# A minibinder on the strand and helices of an Mth938 domain

The binder covers a surface of the target, an Mth938 domain-containing protein, where an exposed β-strand runs between helices. The second strand of this 87-residue minibinder pairs with the exposed strand, while its first helix lies against a neighboring target helix. All structures and binding outcomes here are computed predictions, with no affinity measurements behind them.

Target sequence: MIQNMKKAHSPGVQPADVEEVVKKGVQTLVIGRGMSEALKVPPSTVEYLEKQGIDVRVLQTEQAVREYNALAAQGIRVGGVFHSTC

Starting binder sequence: GSFFEDYELSVEFRPEKGSENPIIIVRSRVRSLEEFRRFLEEFARIFRRVGLKNVRPRLRPSPNAPPIDPEIFEEMERILEEVFRNV

Predicted complex (target, then binder):
């Protein structure tokens, strides 16, 4: 039986949404905000990440994957959180 | 939005054994196995276009979500393996 979690409001990417990657330790976090860039990344979330010493890149999702790949090829410890259709 | 039809899944893509590249988390709202497959195929196409290789998928339900039916979970894992076999 699949049980859906109800999500009444989604005010954008919150610190909790990226915490798992933050806990793994990264120099840079690349956030993909959807293929249509509809997902918000509030300044407070960016500030939270920057206070952890993390460089933040927020991009359309395909561009975010490209940026992740380029940074990884440079030897940067980079994480990615990519959202699909939003 | 749709309260009872929405749930969020995370798929973790870990680097191959021995790589220092950290975790990629891919998130989407899906309502069916068909939507789950389409979501994964979209990302597989992106990964191929970009040349992102040497990553291994693992299904990561939200820590706050109820457990997924084991039969459905097994099917999701099979779909993951199938879609990303050639990435």
């Amino acid at each position: 039986m699949i049980q859906n979690m109800k999500k009444a409001h989604s005010p954008g990417v919150q610190p909790a949404d990226v915490e798992e990657v933050v806990k793994k330790g990264v120099q840079t976090l690349v956030i993909g905000r959807g293929m249509s860039e509809a997902l918000k990344v509030p300044p407070s979330t960016v500030e939270y990440l920057e206070k952890q010493g993390i460089d933040v890149r927020v991009l359309q999702t395909e561009q975010a994957v490209r940026e992740y790949n380029a940074l990884a090829a440079q030897g940067i410890r980079v994480g990615g959180v990519f959202h699909s259709t939003c | 939005g749709s309260f009872f039809e929405d749930y969020e899944l995370s798929v973790e893509f870990r680097p191959e054994k021995g790589s220092e590249n950290p975790i990629i988390i891919v998130r989407s709202r899906v309502r069916s196995l068909e939507e789950f497959r389409r979501f994964l195929e979209e990302f597989a196409r992106i990964f191929r276009r970009v040349g992102l290789k040497n990553v291994r998928p693992r299904l990561r339900p939200s820590p706050n979500a109820p457990p997924i039916d084991p039969e459905i979970f097994e099917e999701m894992e099979r779909i993951l393996e199938e879609v990303f076999r050639n990435v």

Every change is made in the binder, and target residues are marked as such. Each variant is compared with the reference, the best design so far.

## The first helix and outlying positions

Variant 1, with serine in place of Gly1, proline in place of Ile23 and tyrosine in place of Phe43, is computed to be favorable. In the first helix, Tyr43 keeps the ring against target Thr61 and Phe82, trades target Ser84 for Met35, and hydrogen-bonds to the backbone of target His83. That bond is a plausible benefit, though it is not tested alone. Pro23 loosens the loop's contact with target Lys24, and Ser1 makes no lasting contact. This becomes the reference.

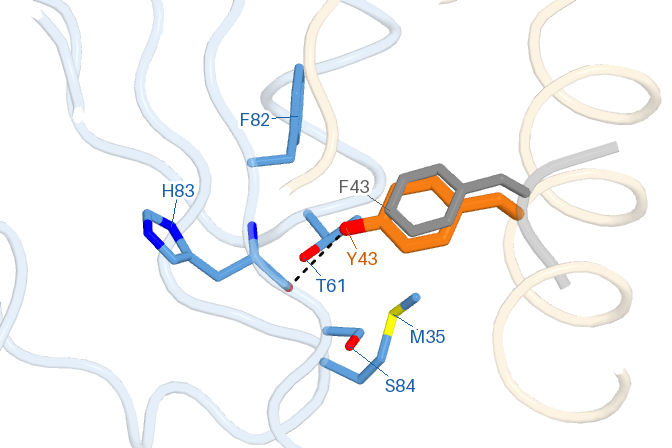
Tyrosine in place of Phe43 near target Met35, Thr61, Phe82, His83 and Ser84, with the old side chain gray, the new orange and target residues blue. Each close-up shows one of several predicted models, with close polar atoms joined by dashes; the text goes by what most predictions agree on, which may be fewer bonds.

Variant 2 adds glutamate in place of Asp6, leucine in place of Glu8 and glycine in place of Asn64, and is also computed to be favorable. None of these positions steadily touches the target, so direct contacts do not explain the gain. Elsewhere, binder Val26 gains packing against target His83, and the hydrogen bond to target Ser84 passes from Ser28 to the backbone of Arg29. These changes are carried into the new reference.

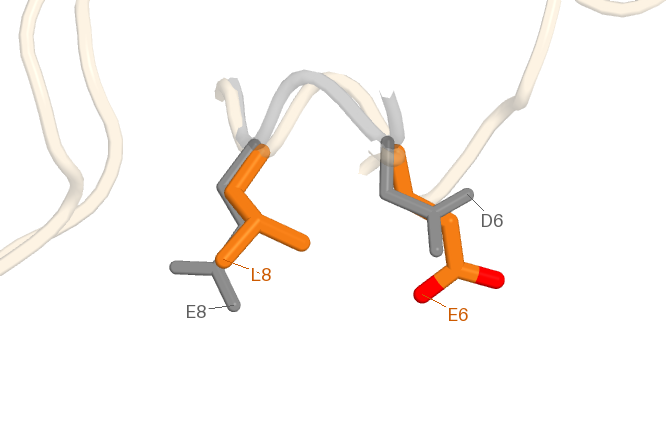
Glutamate in place of Asp6 and leucine in place of Glu8, with no target residue close enough to draw.

## The paired strand and the loop before it

Proline in place of Ser19, aspartate in place of Asn21 and leucine in place of Val26 make variant 3, which is computed to be unfavorable. Leu26 meets target Phe82 and His83 as valine does, and position 19 stays clear. In the loop, Asn21 brushes target Tyr68, Ala72 and residues 76 to 78, whereas Asp21 only grazes target Arg77.

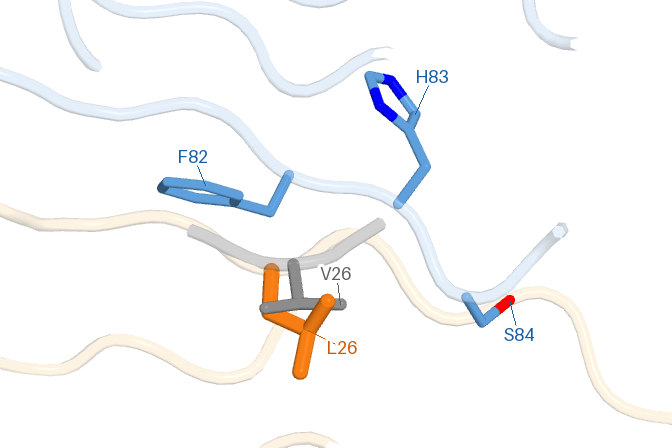
Leucine in place of Val26 beside target Phe82, His83 and Ser84.

Variant 4 repeats proline in place of Ser19 and aspartate in place of Asn21, now with glutamate in place of Arg45, and is likewise computed to be unfavorable. Position 45 has no steady partner, and Asp21 again loses most of asparagine's light contacts. The shared loop changes are the likeliest cause of both results.

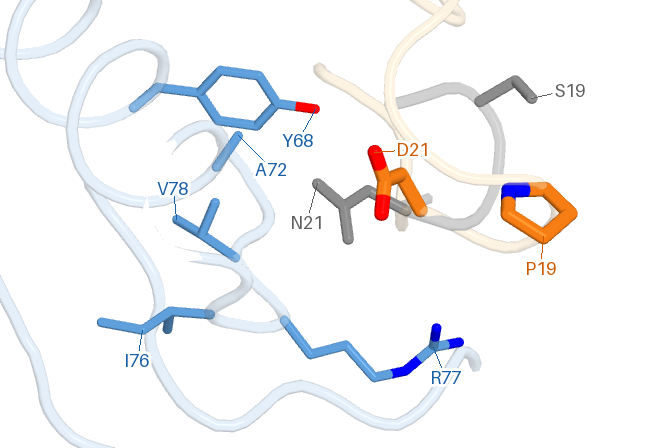
Aspartate in place of Asn21 and proline in place of Ser19, with target Tyr68, Ala72, Ile76, Arg77 and Val78.

With histidine in place of both Arg27 and Arg29, and proline in place of Ile46, variant 5 is computed to be strongly unfavorable. The binder shifts. His27 keeps the strand pairing but loses the salt bridge to target Glu20, and His29 exchanges the bond to target Ser84 for contact with Thr85. Pro46 gives up most of the packing on target Glu62 and Val65 and, lacking an amide hydrogen, may distort the helix.

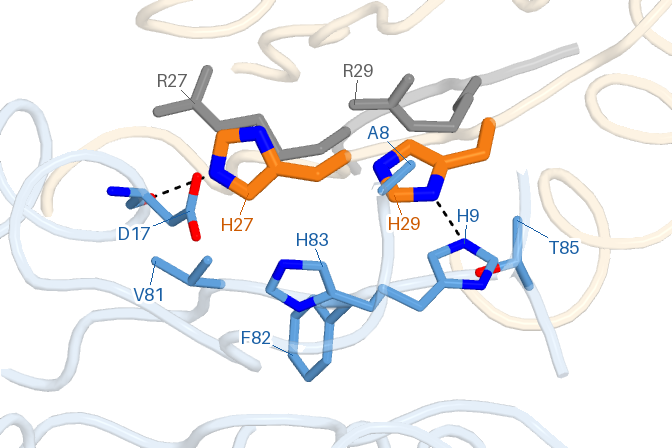
Histidine in place of Arg27 and Arg29, with target residues including Asp17, Phe82, His83 and Thr85.

Variant 6 has phenylalanine in place of Glu12, glycine in place of Glu16 and isoleucine in place of Pro23; the combination is computed to be unfavorable. Phe12 removes a like-charge pairing with target Glu20 and rests against it and target Lys24, while position 16 stays clear. However, the binder shifts, and Ile23 takes over target Tyr68 and Phe82 from Ile24, so the new packing comes at the expense of the old.

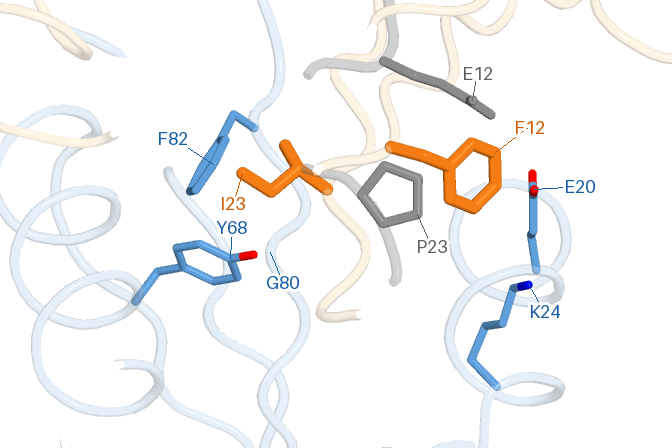
Isoleucine in place of Pro23 and phenylalanine in place of Glu12, with target Glu20, Lys24, Tyr68, Gly80 and Phe82.

Arginine in place of Ile25, lysine in place of Val26 and threonine in place of Ser28 give variant 7, computed to be very unfavorable. No reliable binding arrangement emerges. In the reference, Ile25 lies against target Glu20 and Val21, and Val26 against target Phe82 and His83. Long charged side chains probably fit poorly in these largely nonpolar spots.

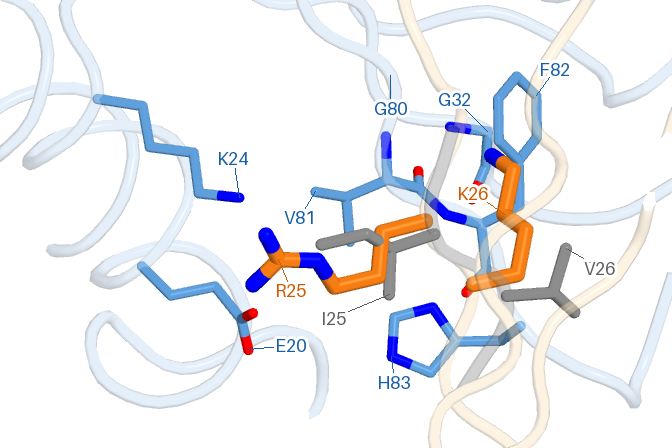
Arginine in place of Ile25 and lysine in place of Val26, laid onto the reference pose near target Glu20, Lys24, Phe82 and His83.

Variant 8 carries methionine in place of Asn21, glutamine in place of Arg29 and tyrosine in place of Arg49, and is computed to be unfavorable. Met21 settles against target Ala72 and Arg77, and Gln29 keeps the backbone bond to target Ser84. In the helix, Tyr49 touches target Glu62 and Arg66 but cannot reproduce arginine's salt bridge to that glutamate, a possible cost.

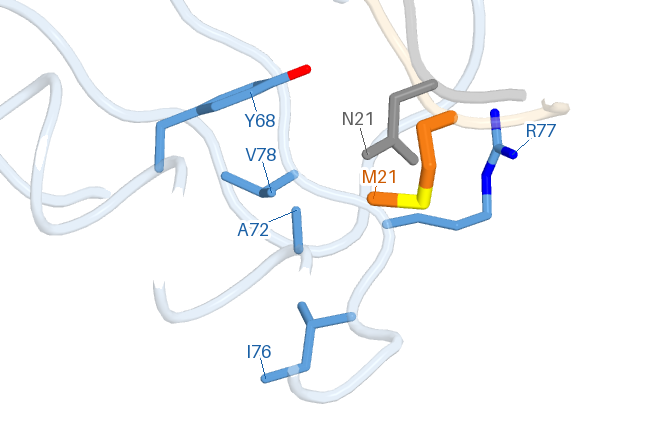
Methionine in place of Asn21 among target Tyr68, Ala72, Ile76, Arg77 and Val78.

Variant 9, with threonine in place of both Ile25 and Ile46, and lysine in place of Arg27, is computed to be about neutral. Thr25 loses its side-chain packing and Lys27 the salt bridge to target Glu20, yet backbone pairing with target Gly80, Phe82 and Ser84 survives. Thr46 keeps target Glu62 and Val65 and adds Met35. Threonine's branched shape and lysine's charge may preserve enough of the originals. The reference stays.

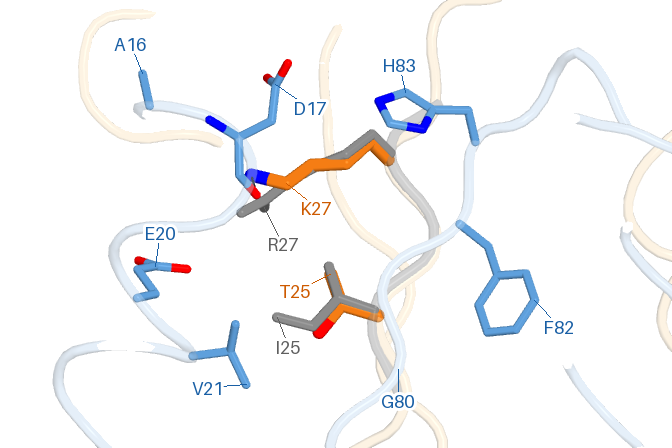
Lysine in place of Arg27 and threonine in place of Ile25, with target residues including Asp17, Glu20, Val21 and Phe82.

In variant 10, phenylalanine in place of Pro22, tyrosine in place of Arg27 and leucine in place of Phe39 are together computed to be unfavorable. Phe22 gains backbone bonds to target Tyr68 and Val78, and Leu39 retains target Ser84. Tyr27 drops the salt bridge, while Ile25 and Val26 lose packing on target Val21 and Phe82 respectively. These losses along the strand may outweigh the loop's gains.

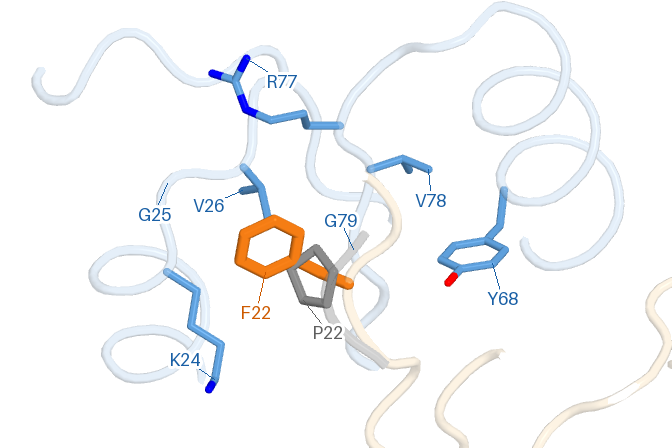
Phenylalanine in place of Pro22, with target residues including Lys24, Val26, Tyr68 and Val78.

Variant 11 combines tryptophan in place of Asn21, serine in place of Ile25 and glutamine in place of Val30, and is computed to be markedly unfavorable. Trp21 lies on target Gly75, Ile76 and Arg77, and position 30 still only grazes target Ser84. Ser25 keeps the backbone pairing but loses its packing. Thr25 does so too without a net penalty, so that loss alone is a weak explanation.

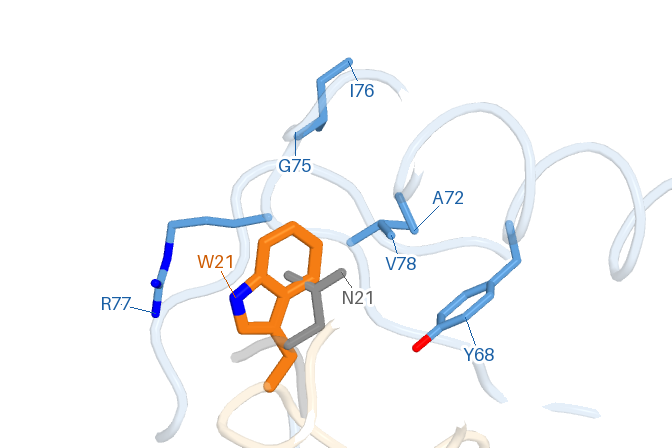
Tryptophan in place of Asn21, with target residues including Gly75, Ile76 and Arg77.

Tryptophan in place of Val26, isoleucine in place of Arg27 and tyrosine in place of Ser28 are computed to be strongly unfavorable in variant 12. Trp26 loses target His83, and Ile27 can form neither the salt bridge nor the side-chain bond to the backbone of target Asp17. Tyr28 presses on target Ser84, while Tyr43 loses target Phe82, suggesting that the large rings crowd the interface.

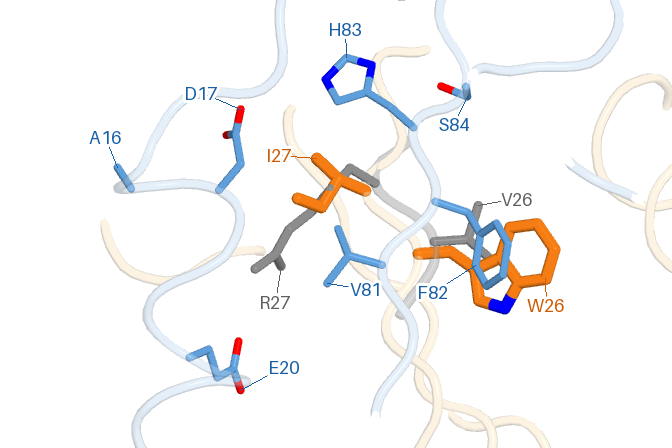
Isoleucine in place of Arg27 and tryptophan in place of Val26, with target residues including Asp17, Glu20, Phe82 and His83.

Variant 13 has alanine in place of Glu20, methionine in place of Ile25 and glutamine in place of Arg60, and is computed to make little difference. Ala20 keeps the bond to target Arg77, which uses the binder's backbone. Met25 preserves strand pairing and contact with target Val21, and Gln60 merely brushes target Glu20. The changes are not kept.

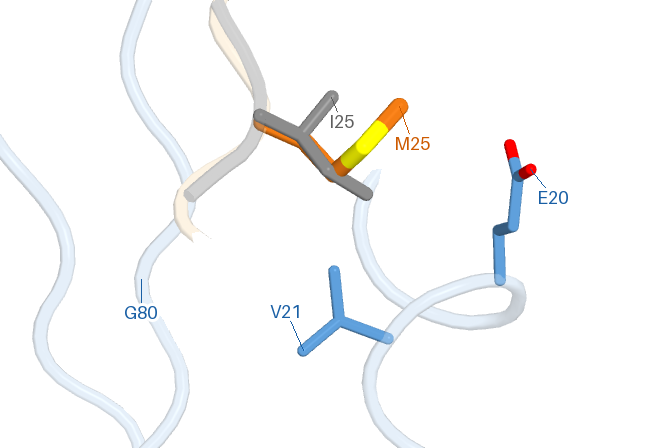
Methionine in place of Ile25 near target Glu20, Val21 and Gly80.

## The helix face and its flanking loops

With isoleucine in place of Asn21, serine in place of Val30 and tyrosine in place of Ile46, variant 14 is computed to be very unfavorable. The complex cannot be modelled with confidence. Of the original residues, only Ile46 is firmly packed, against target Glu62 and Val65, and a ring may be too bulky there.

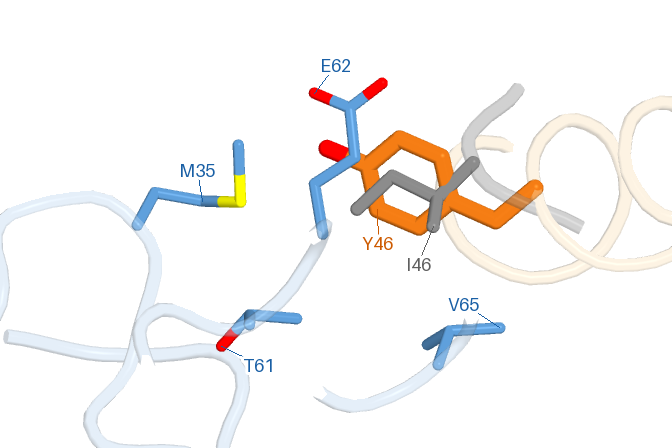
Tyrosine in place of Ile46, with target Met35, Thr61, Glu62 and Val65.

Variant 15 brings isoleucine in place of Pro15, glutamine in place of Ile46 and leucine in place of Val50, a set computed to be strongly unfavorable. Ile15 firms up a faint loop contact with target Tyr68. However, Gln46 loses target Val65, and Leu50 loses both its packing and its backbone bond with target Asn69. The helices probably fit together less snugly.

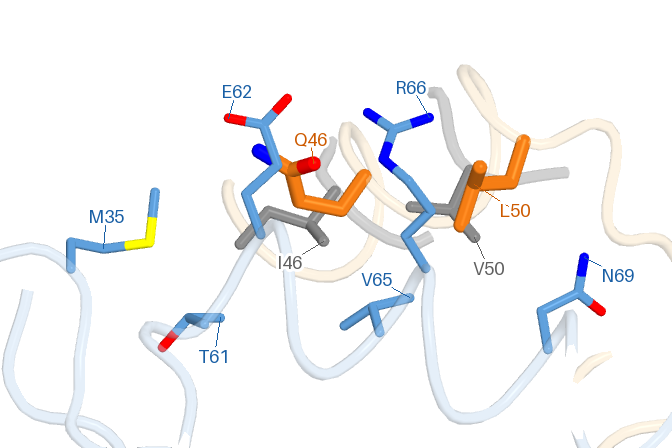
Leucine in place of Val50 and glutamine in place of Ile46, with target residues including Glu62, Val65, Arg66 and Asn69.

Glutamine in place of Asn21, aspartate in place of Phe47 and proline in place of Leu52 make variant 16, computed to be highly unfavorable. The binder has no dependable placement. In the reference, Phe47 covers target Val65 and Leu52 meets target Asn69; putting a charge against that valine is one plausible cause.

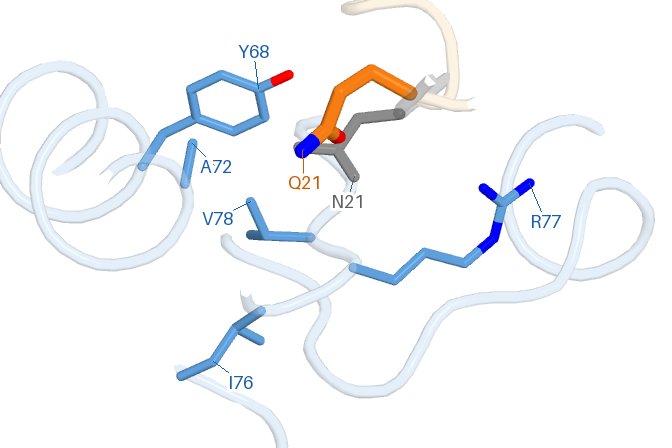
Glutamine in place of Asn21, with target Tyr68, Ala72, Ile76, Arg77 and Val78.

Variant 17, with methionine in place of Ile46, alanine in place of Gly51 and threonine in place of Leu52, is computed to be unfavorable. Met46 extends its packing to target Met35 and Thr61. Ala51 loses a faint contact with target Asn69, which Thr52 now hydrogen-bonds instead of packing against. Meanwhile Val26, Arg29 and Tyr43 lose contacts along target residues 82 to 84, which may offset the gains.

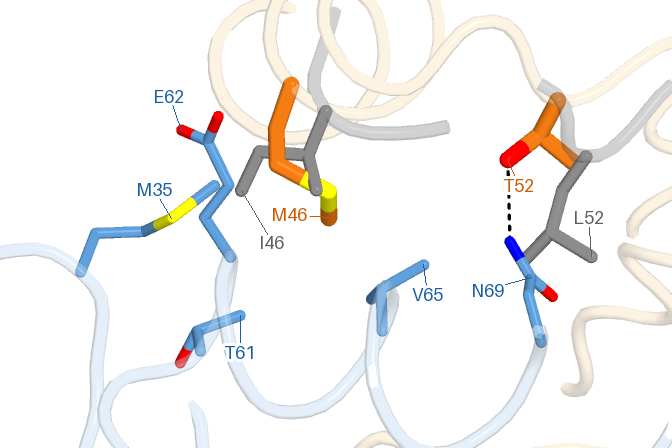
Methionine in place of Ile46 and threonine in place of Leu52, with target Met35, Thr61, Glu62, Val65 and Asn69.

## The interface as a whole

The best design is variant 2, which includes the changes of variant 1. It is computed to be favorable relative to the start, with a confidently predicted interface.

Final binder sequence: SSFFEEYLLSVEFRPEKGSENPPIIVRSRVRSLEEFRRFLEEYARIFRRVGLKNVRPRLRPSPGAPPIDPEIFEEMERILEEVFRNV

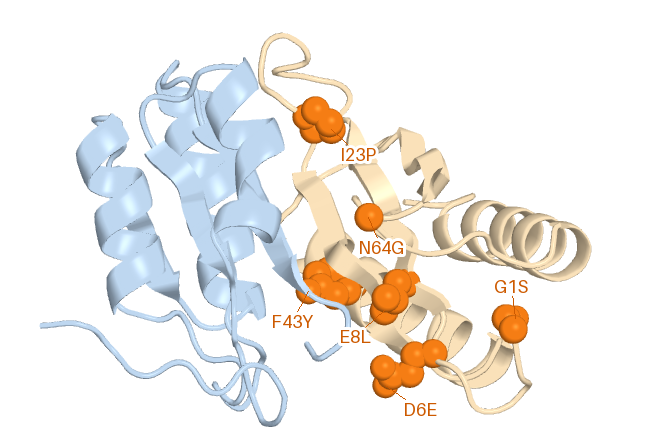
The final complex, with the target pale blue, the binder pale orange and side chains that differ from the start as orange spheres.

Because changes come in groups, preferences at single positions are inferences. The predictions favor a binder strand whose backbone pairs with target Gly80, Phe82 and Ser84 through positions 25 and 27. Ile24 and a compact Val26 cover target Phe82. Position 25 suits isoleucine and appears to tolerate methionine or threonine, while position 27 suits a long, positive side chain near target Asp17 and Glu20.

On the helix, they favor tyrosine at 43 reaching the backbone of target His83, a small or medium branched residue at 46, Phe47 and Val50 around target Val65, and Arg49 opposite target Glu62. They weigh against replacing Asn21, putting charges at 25, 26 or 47, placing large rings at 26, 28 or 46, and introducing proline into the helix.